Design review: a minibinder against an Actinomycetota ATPase-domain protein

A phenylalanine on a helix is the most distinctive residue of this site, an aromatic ring among aliphatic side chains, with acidic residues on a neighboring helix. It belongs to a histidine kinase/HSP90-like ATPase domain-containing protein from Actinomycetota, and the sequence here may cover just one domain.

Target sequence: MKDNGEVIRLRVPAEQFSRQLIRLAVYLVASRMDFNLAQLEDLRIAIDEASNYAVVHSAERSNLEVEIQPGKEYLEIVVTSRLAENGEARSVVPESFSRMIMESVVDAVDLEREESTCRISLRKRRDE

The starting minibinder, 72 residues long: PSPGEQAEIERQRKAIKREAHKKRLAIIAGAIGAFRRAVQAGSRALIEKATEDFRQNLQALARELKRKLDGV

Co-folded model of the target and the binder:
């Protein structure tokens, strides 16, 4: 249930250096939500992997759209990118590997690839 | 159990979970390293091995965690 804040939206180039901006934004929002240090480490790993996957599969000169939604019980993050038209990735990063990393550190992961769009949704519950 | 015994049980469970979290992060770091080396080598077989080793290591840790928590 969504309660505690407006969605924070970023649009950054789909390039490796943009991942630092995304990580910082997620970290600052999560810190304000009083996530503990272990949970912040988990979120850092999850968003680093989500953004890497999105970048390596993105079309040239495209952008990543990032939505960060603070909630009462959990933080939701959605990374959206436009897939390369030829199906060529900038590296051979299998979806199953990325999914397993993210699932090991957050509560829910949804990774969807459509014809032209990749959408990764992450959900991390704040600890009691 | 008495309130003092319950508090000690909770302390032991928290310590077990904290150590498991540290081990999980180490497993993840190792998996990323192995994956990077496999990609650098251009070997699909090594990528598949790194992925399967990661899965197996996480499963082993989950079983160890369950066993330790059940023993408290």
């Amino acid at each position: 249930m969504k309660d505690n804040g407006e969605v924070i939206r970023l649009r950054v180039p789909a390039e490796q250096f943009s991942r630092q901006l995304i990580r910082l934004a997620v970290y600052l929002v999560a810190s304000r939500m009083d996530f503990n240090l272990a949970q912040l480490e988990d979120l850092r790993i999850a968003i680093d992997e989500a953004s890497n996957y999105a970048v390596v599969h993105s079309a040239e000169r495209s952008n990543l759209e990032v939505e960060i939604q603070p909630g009462k019980e959990y933080l939701e993050i959605v990374v959206t990118s436009r897939l390369a038209e030829n199906g060529e990735a900038r590296s051979v990063v299998p979806e199953s590997f990325s999914r397993m990393i993210m699932e090991s550190v957050v509560d829910a992961v949804d990774l969807e690839r459509e014809e032209s769009t990749c959408r990764i949704s992450l959900r991390k519950r704040r600890d009691e | 159990p008495s309130p003092g015994e319950q508090a000690e049980i909770e302390r032991q469970r928290k310590a077990i979970k904290r150590e498991a979290h540290k081990k999980r992060l180490a497993i993840i770091a190792g998996a990323i390293g192995a994956f990077r080396r496999a990609v650098q080598a251009g070997s699909r077989a090594l990528i598949e091995k790194a992925t399967e080793d990661f899965r197996q290591n996480l499963q082993a840790l989950a079983r160890e965690l369950k066993r330790k928590l059940d023993g408290v």

All structures and binding effects described here are computed, and none is measured. Each step makes one binder mutation in the running best. That is initially the starting design, which cannot be placed reliably on the target.

In the presence of R63K, on binder helix 2, predicted binding appears essentially unaffected. The positive charge is conserved, but neither version docks convincingly, so there are no contacts to compare. R63 stays.

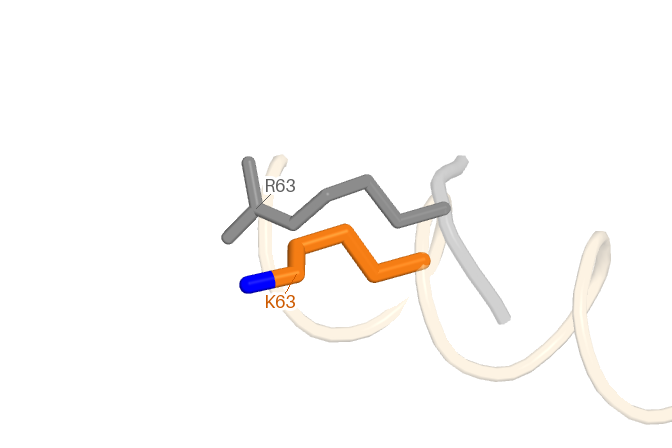
R63K, with the old side chain gray and the new one orange; target residues, blue in close-ups, are too distant to be drawn here. Throughout, dashed lines are the polar contacts of just the one model drawn; only those that persist from model to model count as bonds in the text.

Modeling suggests that, upon R24A, the binder loses affinity for the target. Alanine strips a long, charged side chain from helix 1. Both placements are uncertain, so the loss cannot be traced to a contact.

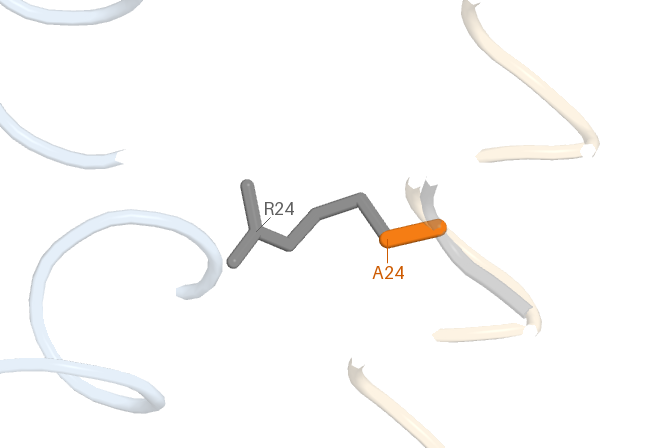
R24A, with the old binder laid onto the new pose and no target residue near enough to draw.

Predicted affinity following T51R, with the running best as reference, decreases. A small residue on helix 2 becomes long and charged, and the binding mode remains unresolved. Threonine is retained.

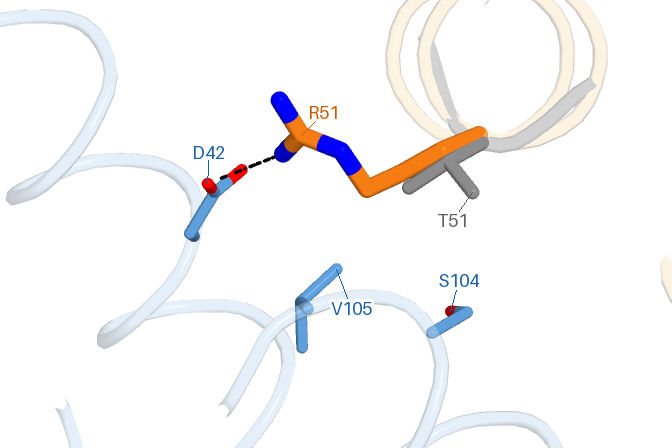
T51R with target D42, S104 and V105, the old binder overlaid on the new pose.

For the H21L variant, the computed result is a loss of binding relative to the running best. Leucine removes a hydrogen-bonding ring from helix 1, though without a dependable complex the cause stays open.

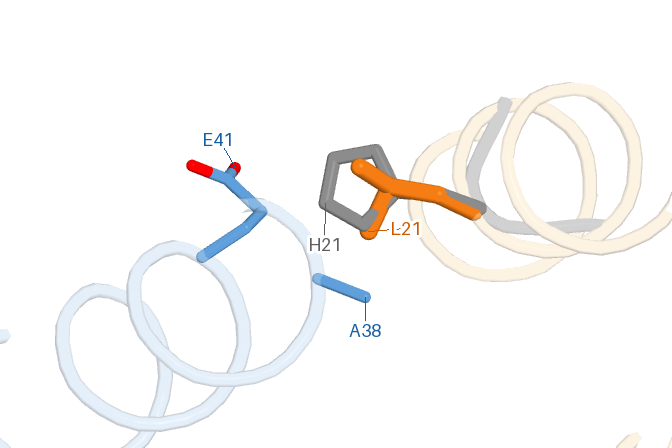
H21L with target A38 and E41, the old binder overlaid on the new pose.

Owing to F54L, the modeled complex strengthens greatly. The binder now takes a defined position, with L54 on helix 2 resting against target F97, M100 and I101. Leucine plausibly fits this hydrophobic cluster where the larger, rigid ring keeps the surfaces apart. This variant becomes the running best.

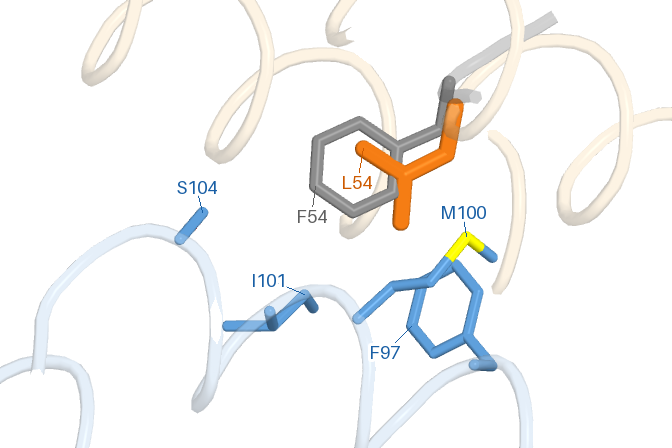
F54L with target F97, M100, I101 and S104.

With R24I present, predicted binding appears sharply diminished. Binder R24 lies against target S104, whereas the isoleucine variant has no clear binding mode. A short, branched hydrocarbon offers neither arginine's reach nor its charge, and either could matter.

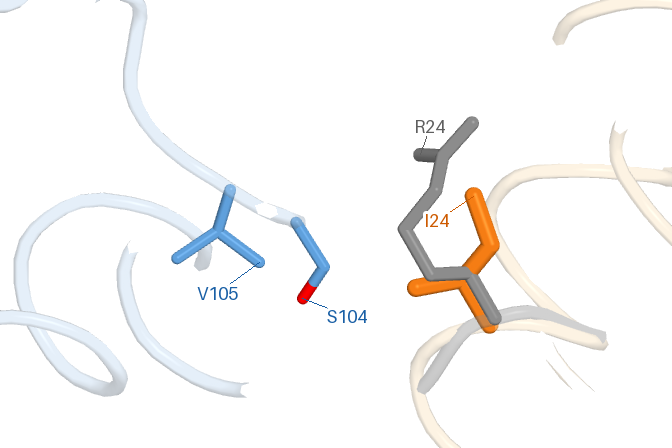
R24I with target S104 and V105, the variant laid onto the earlier pose.

Modeling suggests that T51F costs the binder much of its affinity. Binder T51 sits against target F97, and with phenylalanine there the docking becomes uncertain. There is probably too little room for another ring.

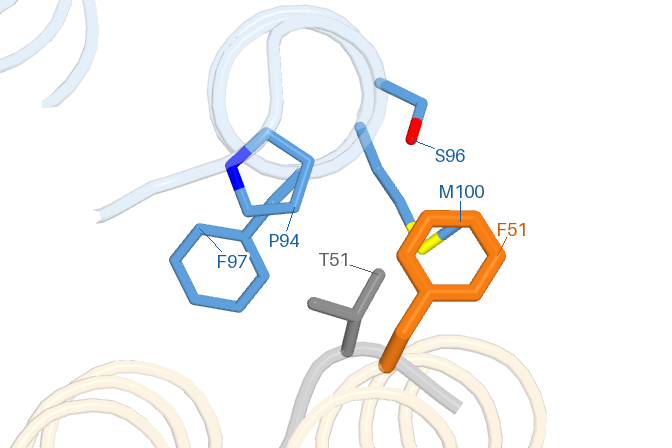
T51F with target P94, S96, F97 and M100.

Following R24K, predicted affinity is maintained. Lysine keeps arginine's contact with target S104 and adds a hydrogen bond to that residue's backbone. Another long, positive side chain seems able to do the same job, but it brings no clear advantage and R24 stays.

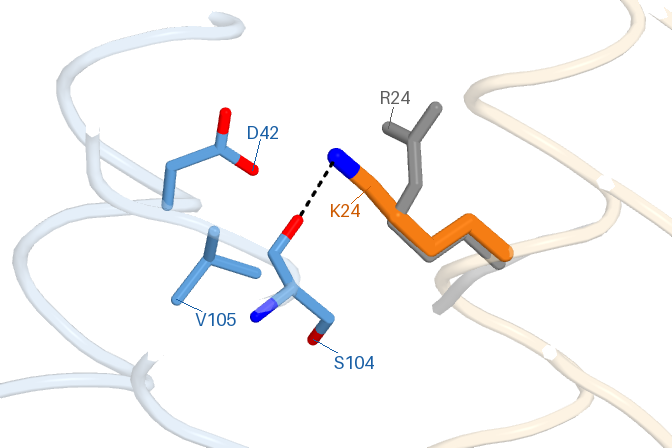
R24K with target D42, S104 and V105.

For A31F, the result is a large predicted loss of binding. Binder A31, on helix 1, touches target F97, and the variant no longer settles reliably on the target. Where a methyl group already reaches the ring, phenylalanine likely crowds it.

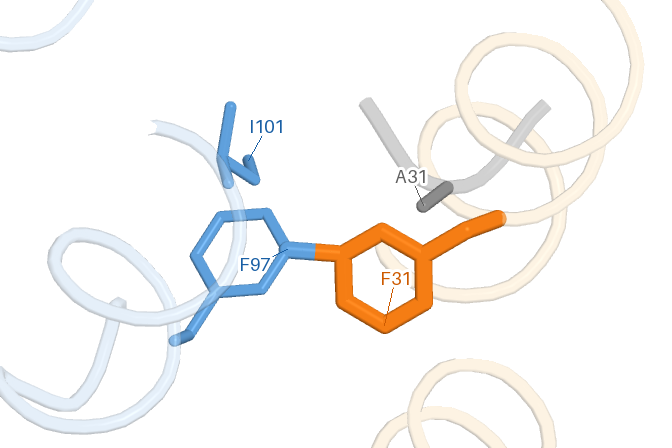
A31F with target F97 and I101.

With I28L, the modeled complex stays about as strong as before. Binder I28, on helix 1, contacts target I101; leucine also reaches target I45, while binder L25 meets target E41. These extra contacts bring no evident benefit, and isoleucine is kept.

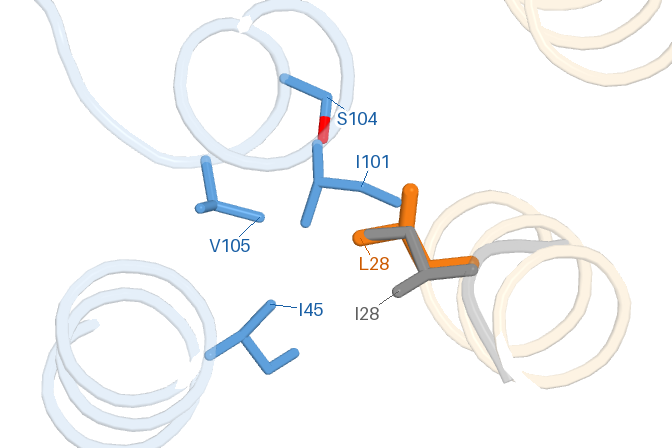
I28L with target I45, I101, S104 and V105.

In the presence of R24L, computed binding appears much weaker. Arginine's contact with target S104 gives way to an unresolved complex. Leucine suits a helix better than isoleucine does, so branching near the backbone is unlikely to be the main problem at this position.

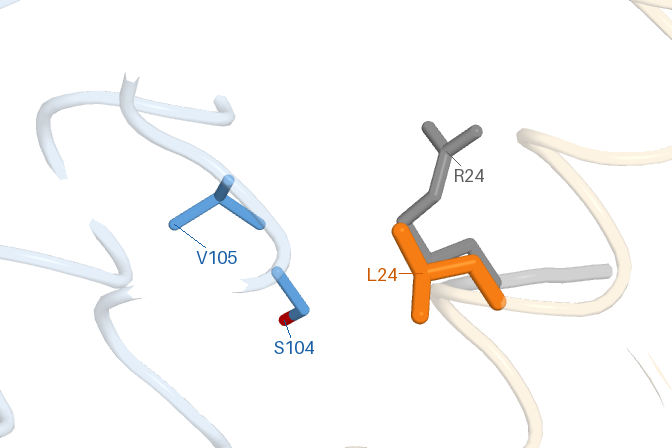
R24L with target S104 and V105.

Upon R24M, modeling suggests a steep loss of affinity. Methionine is long and flexible and still touches target S104, so that contact does not explain the result. Since lysine is tolerated and every neutral replacement fares worse, the likely requirement is positive charge near the target's acidic D42.

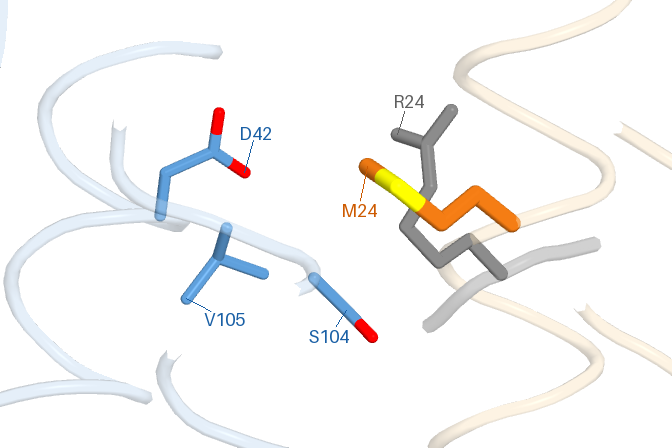
R24M with target D42, S104 and V105.

Expected affinity after T51Y falls far below that of the running best. Tyrosine extends threonine's contact with target F97 to S96 and M100, and binder L58 also meets target M100. The broader contact does not account for the loss. Taken with arginine and phenylalanine, tyrosine suggests that bulk here disturbs the seating of helix 2.

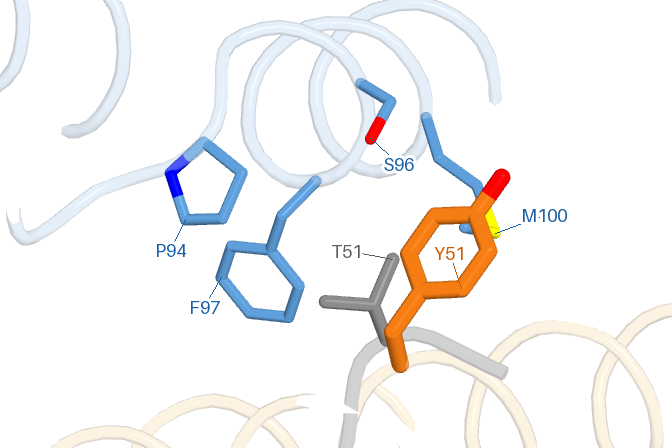
T51Y with target P94, S96, F97 and M100.

For the I32L variant, the predicted result is a gain in binding over the running best. On helix 1, isoleucine touches target I101, while leucine touches both I101 and F97. Moving the branch outward apparently brings the same hydrophobic volume closer to the ring. I32L is carried forward with F54L.

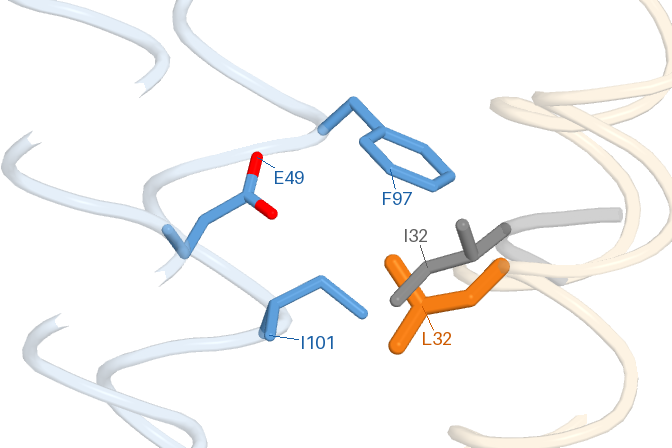
I32L with target E49, F97 and I101.

Owing to A31W, the modeled complex weakens severely. Alanine nestles against target F97, but the tryptophan variant cannot be positioned with any certainty. As with phenylalanine, the likely cause is a large ring in a tight space.

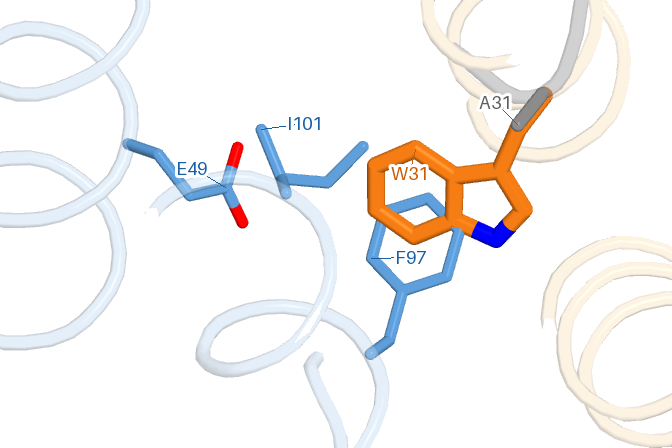
A31W with target E49, F97 and I101, the variant laid onto the earlier pose.

With F35M in place, predicted binding appears enhanced. The phenylalanine on helix 1 contacts target V93, P94 and F97; methionine keeps V93 and F97 and gives up P94. A flexible chain may fit this junction of loop and helix with less strain. F35M joins the running best.

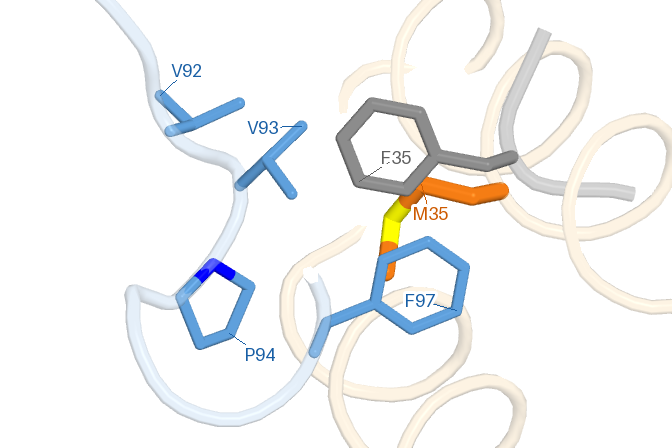
F35M with target V92, V93, P94 and F97.

Modeling suggests that, upon I28F, the binder loses affinity. Isoleucine touches target I101, and the ring adds I45, S104 and V105. Binder H21 gains a hydrogen bond to target E41, binder R24 a salt bridge with target D42, and binder L58 a contact with target M100. However, binder L32 parts from target I101, so the ring may win these contacts at the expense of central packing.

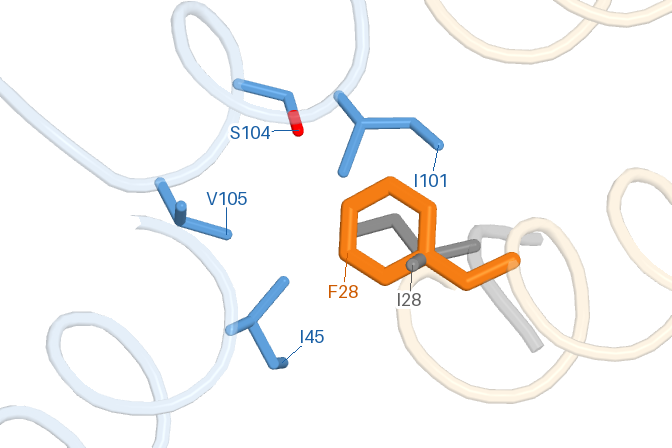
I28F with target I45, I101, S104 and V105.

Predicted affinity following L25M holds roughly level. Leucine, on helix 1, only grazes target E41, D42 and I45. Methionine lies more fully against E41 and I45, and binder I28 now reaches target I45 too. Extra packing along this edge seems to count for little, and L25 remains.

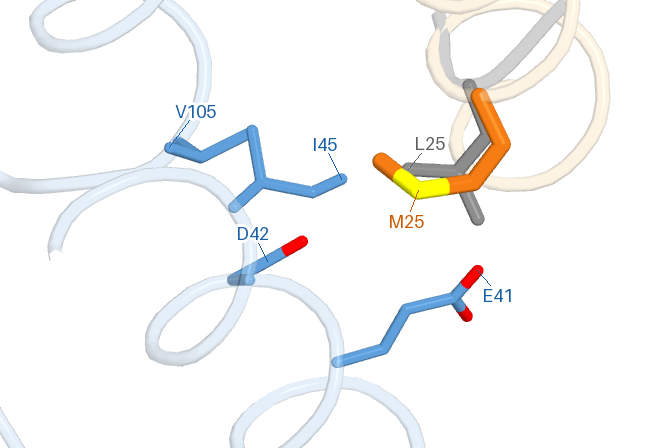
L25M with target E41, D42, I45 and V105.

For R24K, now alongside I32L and F35M, the computed result is parity with the running best. Lysine preserves the contact with target S104, hydrogen-bonds to its backbone and forms a salt bridge with target D42. This fits a preference for charge that either basic residue can meet, and arginine stays.

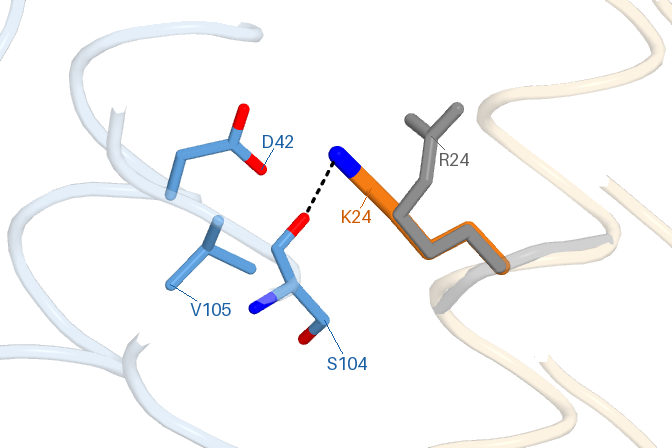
R24K with target D42, S104 and V105.

The best design overall carries F54L, I32L and F35M: PSPGEQAEIERQRKAIKREAHKKRLAIIAGALGAMRRAVQAGSRALIEKATEDLRQNLQALARELKRKLDGV

It is predicted to bind far better than the start, through a confidently modeled interface that uses both binder helices.

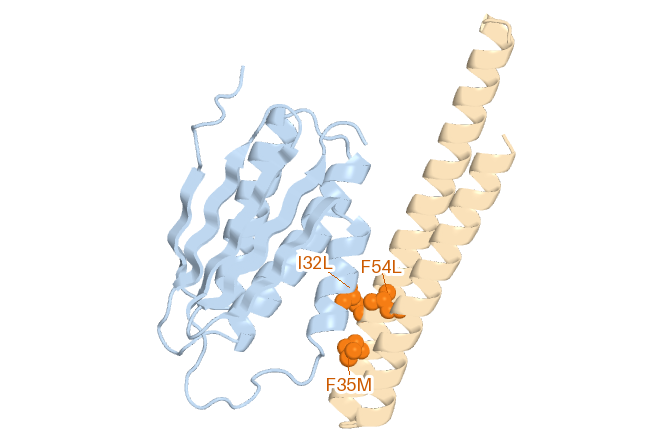
The whole final complex, target pale blue and binder pale orange, with side chains that differ from the start as orange spheres.

The predictions favor a close aliphatic fit around target F97 and I101: leucine at binder positions 54 and 32, methionine at 35, and isoleucine or leucine at 28. Binder A31 and T51 also meet target F97 and do best left small. Binder position 24, beside target S104 and D42, calls for arginine or lysine. Histidine is preferred to leucine at binder position 21, though that comparison lacks a reliable structure; in the final model H21 touches target A38 and hydrogen-bonds to target D42.

Around this center, binder V39 and I47 cover target V92, with I47 also on target P94, while binder R55 meets target M100 and binder L58 meets target S104. Their preferences are untested. The predictions argue against aromatic rings at binder positions 28, 31, 35, 51 and 54, against a neutral residue at 24, and against choosing a side chain simply because it touches more of the target.